Changing a nanobody against an ester cyclase

Target, an ester cyclase: MSTIQEANKARIREFVQVVQNQQDVEACDRFFSPDFVNPDIEKVLATGKGETESFKDHVDGDKVLHRMLFRAFPDIRVSILDMAADGDKVWTMKRFQGTHLGPWMDVQPTGRSMCFEVVDIMRLQDGMIMDHQMVSTFERMVEHLRA

Starting nanobody, numbered sequentially rather than by an antibody scheme: DVQLVESGGGLVQAGGSLRVSCAASGRTSSVFLYGWFRQAPGKEREFVAAIDTDDGSTYYADSVKGRFTISRDSAKNTVYLQMNSLKPEDTAVYYCAALSPGGVVFLDDPDDYNYWGQGTQVTVSS

The two are predicted to dock like this:
């Protein structure tokens, strides 16, 4: 594994600790390229309460998503379960765990403790995240909260 | 596989204390959560408490919060439930449960736990 691949993995570990575990949303600017693309942002932020959350670019959209997540699950913790680097991509398997203490779009707080899993695929260039794809069980978790 | 063996149940007077134990063996390194559930006759199995094996975070049902304490001795692979200020409504079979990671998990849902002990009877007399 190359020195760049080790640096990329370390960069993602730092992002998880600073932005996700310490909830420093403004620090996204230190990790994401201004040209960052995440196609899932528009799908997730498409309307719930009669209006779409506005964002000016995908970095700002990622900040909006994190703020929404932290409002709904203020005690959320992210654990890295596994990581792999292949070329300029880092694959990270994560567990998110928390308690549903605030609203998520139209879903009112249930008080239930839960976890869900995410596999993130992030491509890096010069230590900056250029794009992001993911597979997650988050939507299934939200459906169980509605039940 | 993970095997769970409860012990320490018995008869205790209301207001008293009791500690139940759960010895875990087998592939315990895969366990994310240990939980205690209880089942009174004619009732569904209900969540009591859980402990995270990574950071030690604890979770409690509202009915036991402040009276019960879950803890874990990782060296012995043993999970404890200290039950104080016991009430007759705490009478139940107490089950130890273990959960390995996978998908969506709600800590209070017995269907999400993979492994179960045989249970230990706790009876609280008035």
């Amino acid at each position: 594994m190359s020195t760049i691949q080790e640096a990329n993995k370390a960069r993602i570990r730092e992002f998880v600790q600073v932005v996700q575990n310490q909830q420093d949303v403004e620090a996204c600017d230190r990790f994401f390229s201004p040209d960052f693309v995440n196609p899932d942002i528009e799908k997730v932020l498409a309307t719930g309460k009669g209006e779409t959350e506005s964002f000016k670019d995908h970095v700002d959209g990622d900040k909006v998503l994190h703020r929404m997540l932290f409002r709904a699950f203020p005690d959320i913790r992210v654990s890295i379960l596994d990581m792999a680097a292949d070329g300029d991509k880092v694959w990270t398997m994560k567990r998110f765990q928390g308690t549903h203490l605030g609203p998520w779009m139209d879903v009112q707080p249930t008080g239930r403790s839960m976890c869900f899993e995410v596999v993130d695929i992030m491509r890096l260039q010069d230590g900056m995240i250029m794009d992001h794809q993911m597979v997650s069980t988050f939507e299934r978790m939200v459906e169980h909260l509605r039940a | 596989d993970v095997q769970l063996v409860e012990s320490g149940g018995g008869l205790v007077q209301a207001g008293g204390s009791l500690r139940v134990s759960c010895a875990a063996s087998g592939r315990t390194s895969s366990v994310f959560l240990y939980g205690w559930f209880r089942q009174a006759p004619g009732k569904e199995r209900e969540f009591v408490a859980a402990i995270d094996t990574d950071d030690g975070s604890t979770y409690y049902a509202d009915s036991v919060k402040g009276r019960f304490t879950i803890s874990r001795d990782s060296a012995k692979n043993t999970v404890y439930l200290q039950m104080n200020s016991l009430k007759p409504e705490d009478t139940a079979v107490y089950y130890c449960a273990a959960l390995s990671p996978g998908g969506v998990v709600f800590l209070d849902d017995p269907d999400d736990y993979n492994y179960w002990g045989q249970g230990t009877q706790v009876t609280v007399s008035s």

All structures, and all verdicts on whether binding rises, falls or holds, are computed rather than measured.

Q: Asp109, in the binder's CDR3 loop, only grazes target Arg112. What does D109G do?

A: Predicted affinity decreases, and the starting design remains the running best. The mutant cannot be placed reliably on the target. So faint a contact hardly explains this, though glycine may loosen the loop or remove a helpful charge.

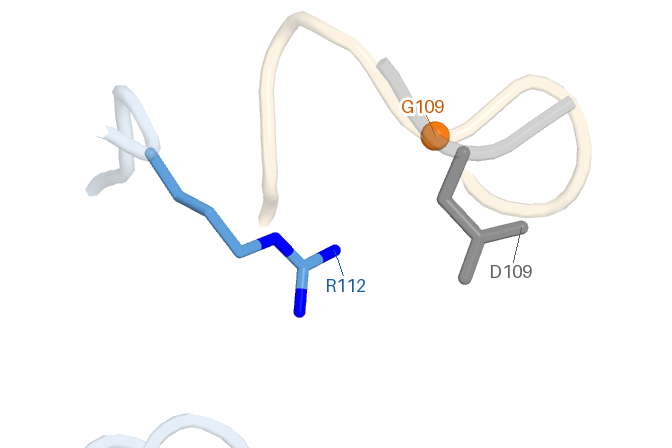
D109G near target Arg112, with the old side chain in gray, the new in orange and target residues in blue. Throughout, dashed lines are the polar contacts of just the one model drawn; some don't hold up in repeat predictions, and the text doesn't count them.

Q: Binder Asp55, in CDR2, forms a salt bridge with target Arg77, while Gly102, in CDR3, brushes target Glu117. How does D55S/G102N fare?

A: Predicted affinity is about the same, and neither change is kept. Ser55 hydrogen-bonds to Arg77 and rests against it, while Asn102 still scarcely reaches Glu117. The new hydrogen bond may make up for the salt bridge.

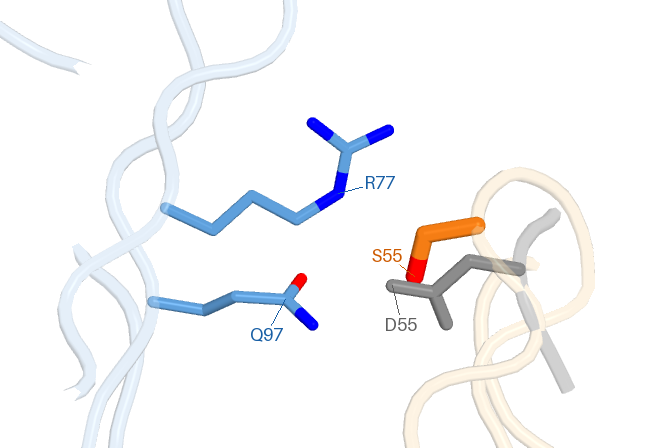
D55S with target Arg77 and Gln97.

Q: Val104, in CDR3, lies against the target's helical residues Thr137, Arg140 and Met141. What follows from V104F?

A: The mutant is expected to bind about as well as the running best and is set aside. Phe104 meets target Met114, Met141 and His144, apparently trading one set of contacts for another.

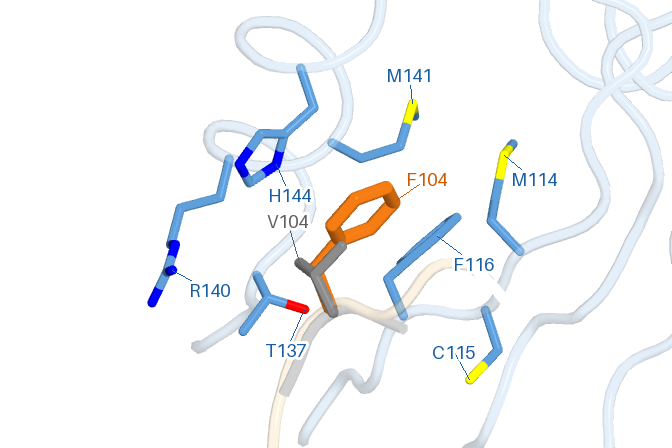
V104F with target Met114, Thr137, Arg140, Met141 and His144.

Q: Phe32, in CDR1, touches target Arg95, Gln97 and Cys115. Phe106, in CDR3, nestles among target Arg112, Met114, His144 and Leu145. What about F32K/F106G?

A: This is expected to be a much weaker binder and is dropped. No dependable bound structure emerges. Losing both rings probably removes much nonpolar packing, but the two effects cannot be separated.

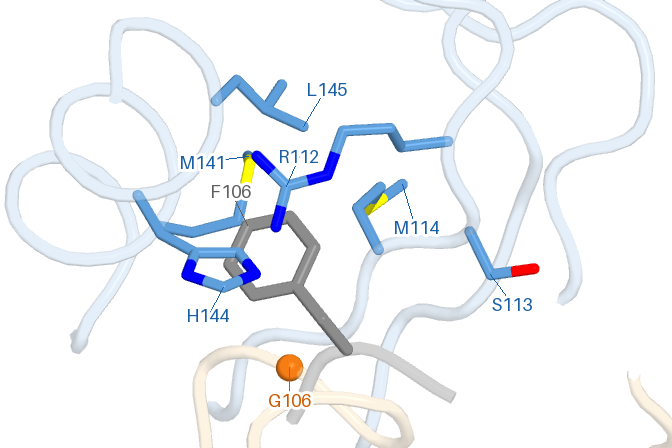
F106G with target Arg112, Met114, His144 and Leu145.

Q: Binder Gly102 brushes target Glu117, and its CDR3 neighbor Gly103 hydrogen-bonds to that residue through the backbone. What does G102E/G103R do?

A: Predicted affinity decreases sharply, so both glycines stay. The mutant's placement is uncertain. Although arginine could in principle pair with Glu117, two long, charged side chains may crowd or reshape this stretch of loop.

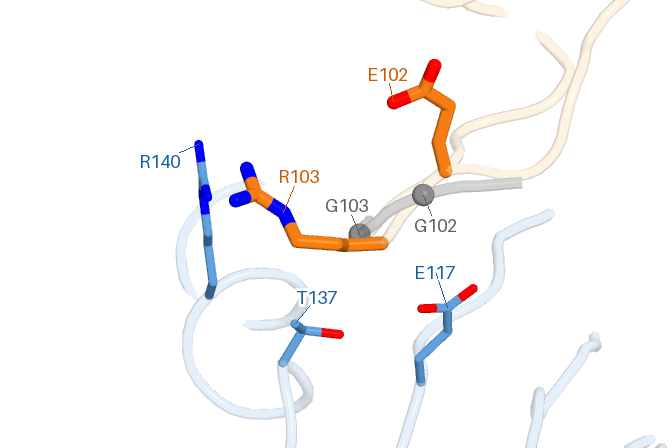
G102E/G103R with target Glu117, Thr137 and Arg140.

Q: Leu107, in CDR3, pairs its backbone with that of target Ser113 and leans on Ser113 and Met114. How does L107Y compare?

A: Predicted affinity increases greatly, making this the running best. Tyr107 keeps those contacts and adds a hydrogen bond to target Gln97. Tyrosine probably suits the site because its ring covers the strand while its hydroxyl reaches a polar partner.

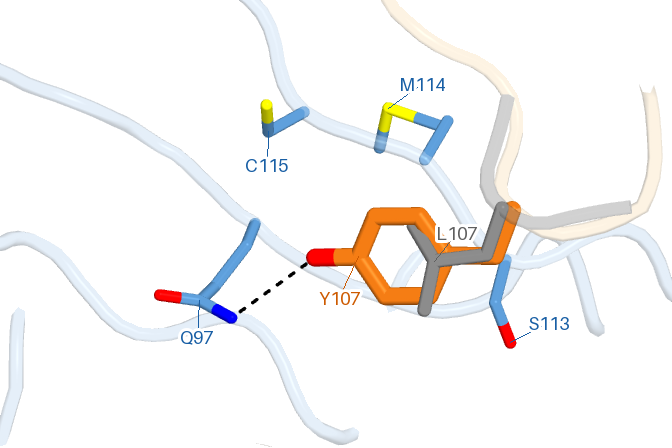
L107Y with target Gln97, Ser113 and Met114.

Q: Binder Tyr107 now engages target Gln97, Ser113 and Met114. What happens with Y107E?

A: A much weaker binder is expected, and tyrosine stays. The modelling settles on no clear complex. Glutamate can accept hydrogen bonds, but it likely covers the strand poorly and brings a charge that is costly to bury.

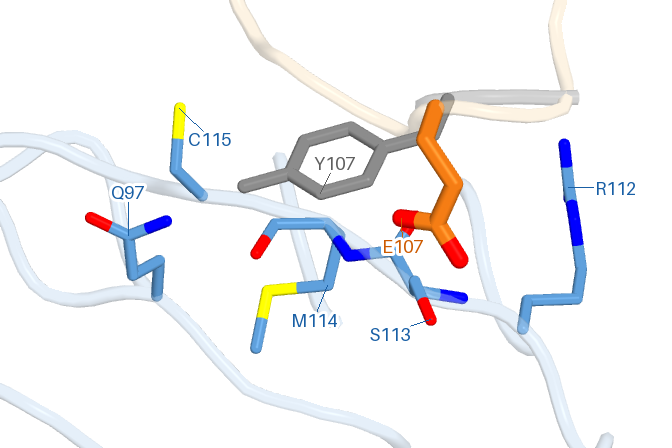
Y107E laid onto the earlier design's pose, with target Gln97, Ser113 and Met114.

Q: In the running best, CDR2 residues Asp52 and Asp55 both form salt bridges with target Arg77, and Asp52 also hydrogen-bonds to target Gln97. What is the effect of D52Q/D55Y?

A: There is a large decrease in predicted affinity, so the aspartates remain. No trustworthy binding geometry is found. Removing both negative charges beside Arg77 is a plausible cause, though tyrosine's bulk may contribute.

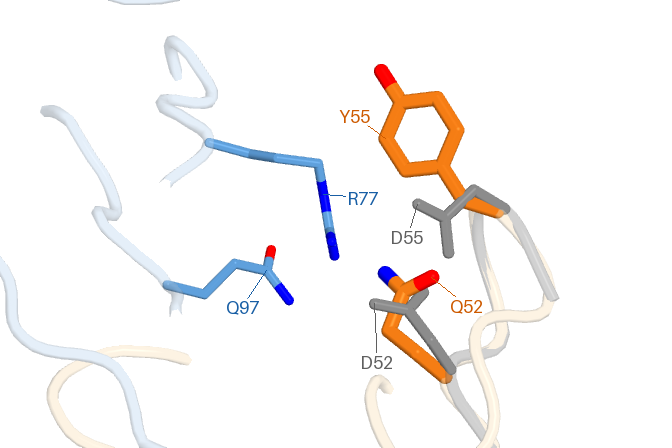
D52Q/D55Y laid onto the earlier design's pose, with target Arg77 and Gln97.

Q: Binder Phe32 sits against target Arg95, Gln97 and Cys115, while Pro101, in CDR3, just reaches that arginine. How does F32D/P101K fare?

A: It is expected to be a far weaker binder and is discarded. Its contacts cannot be assigned reliably. Aspartate may forfeit the ring's packing, while lysine may relax the loop and repel Arg95.

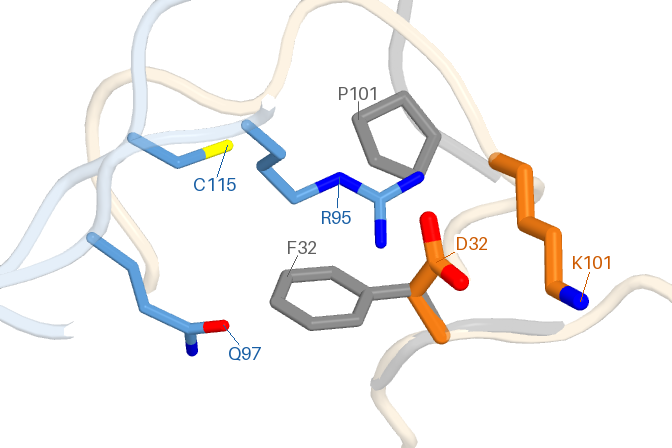
F32D/P101K laid onto the earlier design's pose, with target Arg95, Gln97 and Cys115.

Q: What does F32D do alone, replacing the same binder ring beside target Arg95, Gln97 and Cys115?

A: Predicted affinity again decreases steeply, and Phe32 stays. With no convincing complex here either, aspartate is damaging even without the lysine. The position seems to need nonpolar contact more than a countercharge for Arg95.

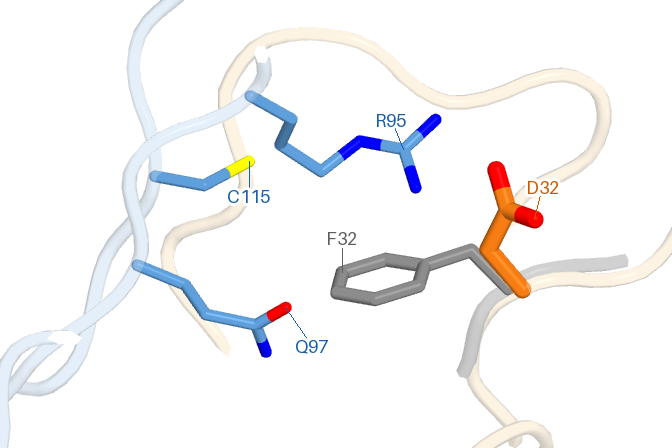
F32D laid onto the earlier design's pose, with target Arg95, Gln97 and Cys115.

Q: Binder Tyr107 hydrogen-bonds to target Gln97 and lies along Ser113 and Met114. What about Y107D?

A: The mutant is expected to bind much more weakly and is not kept. Its position on the target is unresolved. Like glutamate, aspartate probably puts charge where a larger, uncharged side chain fits better.

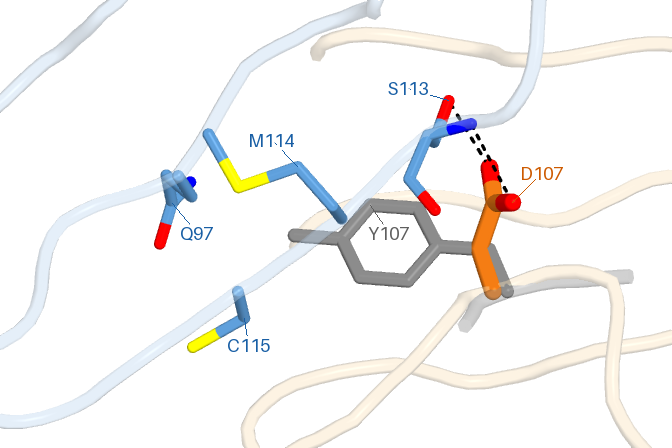
Y107D with target Gln97, Ser113 and Met114.

Q: Binder Phe32 contacts target Arg95, Gln97 and Cys115, and binder Val104 contacts target Thr137, Arg140 and Met141. What does F32L/V104F do?

A: This is expected to be a stronger binder and becomes the running best. Leu32 retains Arg95 and Gln97, while Phe104 adds target Phe116 and His144 to valine's contacts. Binder Gly103 gains backbone hydrogen bonds to target Thr137 and the Glu117 backbone, and binder Phe106 now reaches Met141. CDR3 seems to sit more snugly, but V104F alone made little difference in the starting design, so neither change can take sole credit.

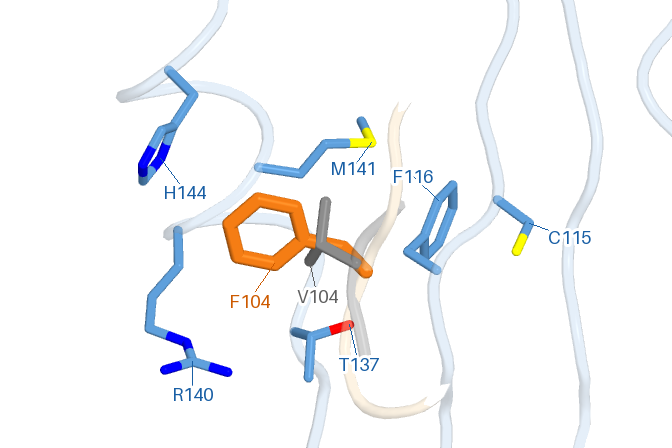
V104F with target Phe116, Thr137, Arg140, Met141 and His144.

Q: Binder Asp52 bonds with target Arg77 and Gln97. Binder Tyr107 also bonds with Gln97 and now covers target Ser113, Met114 and Cys115. How does D52N/Y107L compare?

A: Predicted affinity decreases greatly, and the pair is rejected. Asn52 keeps the Gln97 bond but lacks the salt bridge, and Leu107 loses Gln97 and Cys115. A new hydrogen bond from binder Tyr59 to Gln97, and contact between binder Val105 and Cys115, evidently fail to compensate. Undoing L107Y probably accounts for part of the loss, and the missing charge may add to it.

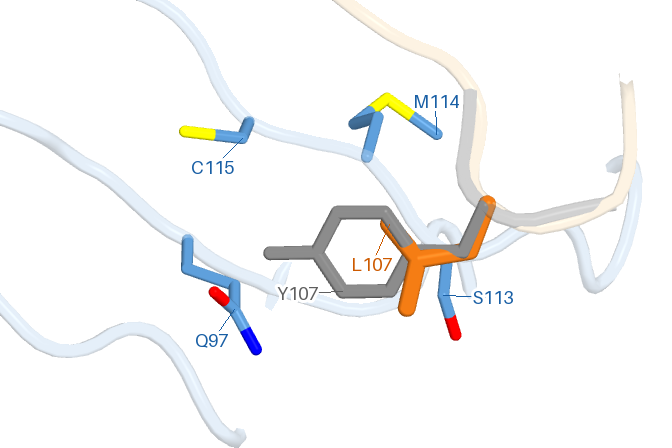
Y107L with target Gln97, Ser113, Met114 and Cys115.

Q: Val105, in CDR3, hydrogen-bonds backbone to backbone with target Cys115. What follows from V105A?

A: Predicted affinity increases, and Ala105 joins the running best. The backbone bond persists, so the contacts do not explain the gain. A smaller side chain may simply let the loop settle more easily.

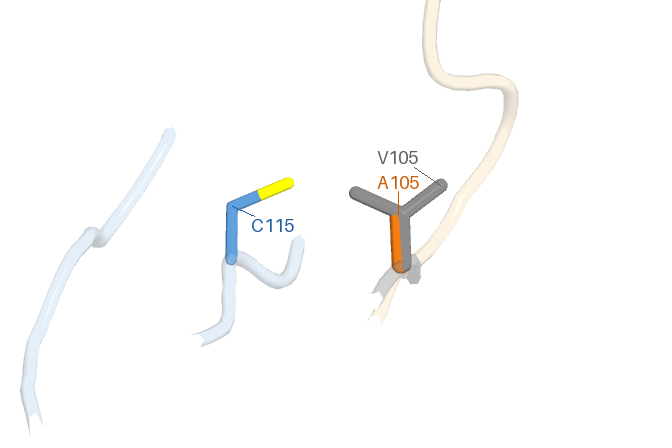
V105A with target Cys115.

Q: Binder Phe106 sits among target Arg112, Met114, Met141, His144 and Leu145. What happens with F106P?

A: A far weaker binder is expected, so Phe106 is retained. No well-defined complex results. Proline probably leaves this patch unfilled and may distort the neighboring backbone that pairs with the target's strand.

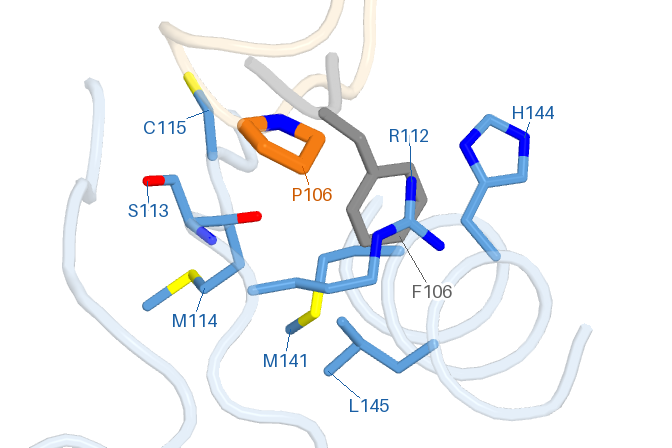
F106P with target Arg112, Met114, Met141, His144 and Leu145.

Q: Asp54, in CDR2, has no steady target contact, while binder Phe104 touches target Phe116, Thr137, Arg140, Met141 and His144. How does D54V/F104N fare?

A: The decrease in predicted affinity is large, and neither change is kept. The bound arrangement is uncertain. Small, polar asparagine likely matches the ring's partly nonpolar surroundings poorly, though an indirect effect of Val54 is possible.

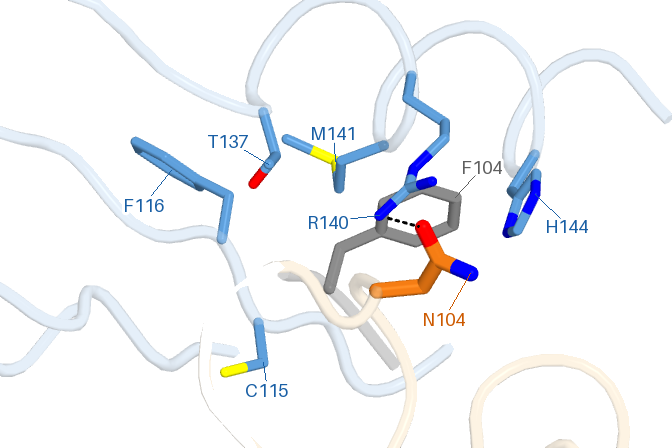
F104N with target Phe116, Thr137, Arg140, Met141 and His144.

Q: Tyr59, in CDR2, rests on target Ser113, and the backbone of binder Gly103 bonds with target Glu117 and Thr137. What does Y59S/G103L do?

A: It is expected to be a weaker binder, and the running best stands. Ser59 hardly reaches Ser113. Leu103 keeps the backbone pairing with Glu117 and the Thr137 bond, but loses the other Glu117 bond. It also presses against Thr137, which binder Phe104 no longer touches. Either crowding here or lost packing at position 59 could be responsible.

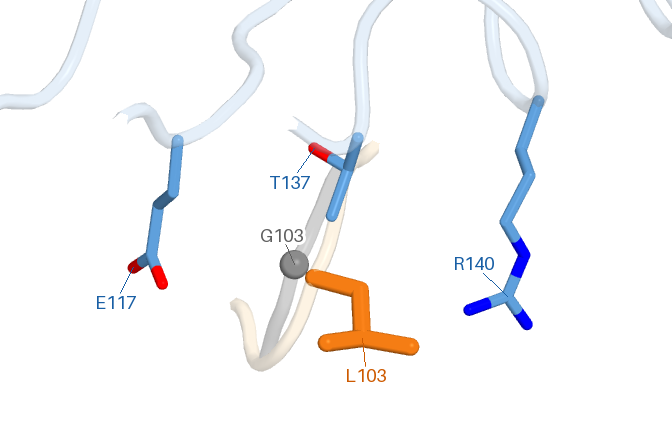
G103L with target Glu117, Thr137 and Arg140.

Q: Binder Asp55 forms a salt bridge with target Arg77, and binder Phe104 meets target Phe116, Thr137, Arg140, Met141 and His144. What about D55Q/F104W?

A: Predicted affinity decreases, and the mutant is dropped. Gln55 merely rests against Arg77, while Trp104 touches the same residues as phenylalanine. Hydrogen bonds from binder Asp52 to target Gln97 and from binder Gly103 to target Glu117 are lost, although the backbone pairing survives. The lost charge, the larger ring or both may shift the loops.

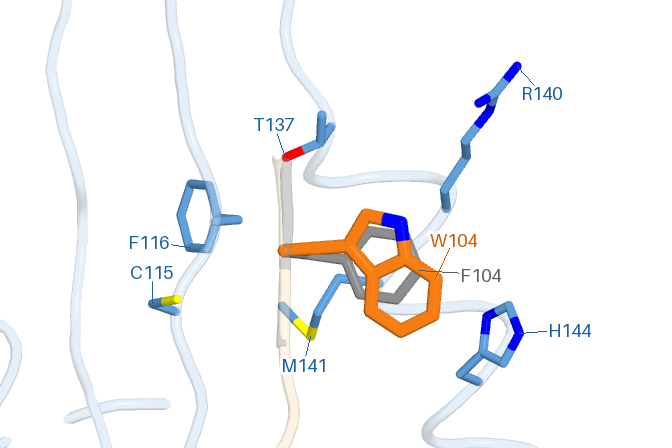
F104W with target Phe116, Thr137, Arg140, Met141 and His144.

The best design overall carries F32L/V104F/V105A/L107Y. Its interface is modelled with confidence, and it is expected to be a much stronger binder than the start.

Final sequence: DVQLVESGGGLVQAGGSLRVSCAASGRTSSVLLYGWFRQAPGKEREFVAAIDTDDGSTYYADSVKGRFTISRDSAKNTVYLQMNSLKPEDTAVYYCAALSPGGFAFYDDPDDYNYWGQGTQVTVSS

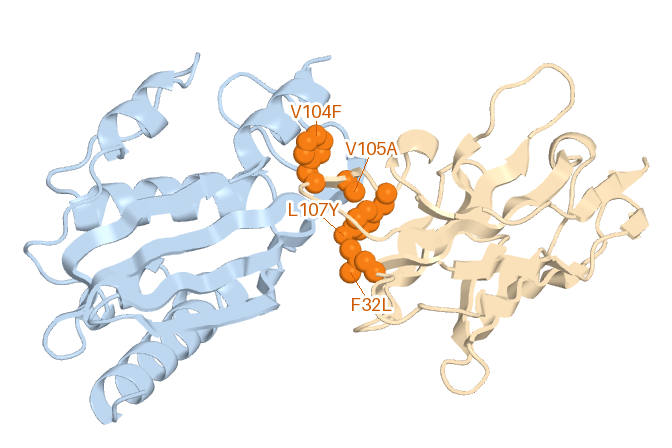
The final complex, with the target in pale blue, the binder in pale orange and side chains that differ from the start as orange spheres.

Against this target, the predictions favor a CDR3 whose backbone at positions 103, 105 and 107 pairs with target Glu117, Cys115 and Ser113. They favor small binder residues at 103 and 105 (glycine and alanine), phenylalanines at 104 and 106 against the patch around target Met141 and His144, and, most clearly, a tyrosine at 107 that reaches target Gln97.

Around that core, the favored binder has a nonpolar residue at 32, Tyr59 against target Ser113, Asp108 paired with target Arg112, and aspartates at 52 and 55 facing target Arg77, though serine appears tolerated at 55. The predictions argue against acidic residues at 32 or 107, proline at 106 and glycine at 109. Bulk at 103, asparagine or tryptophan at 104, glycine at 106 and loss of the charge at 52 also look unfavorable, but were seen only alongside other changes.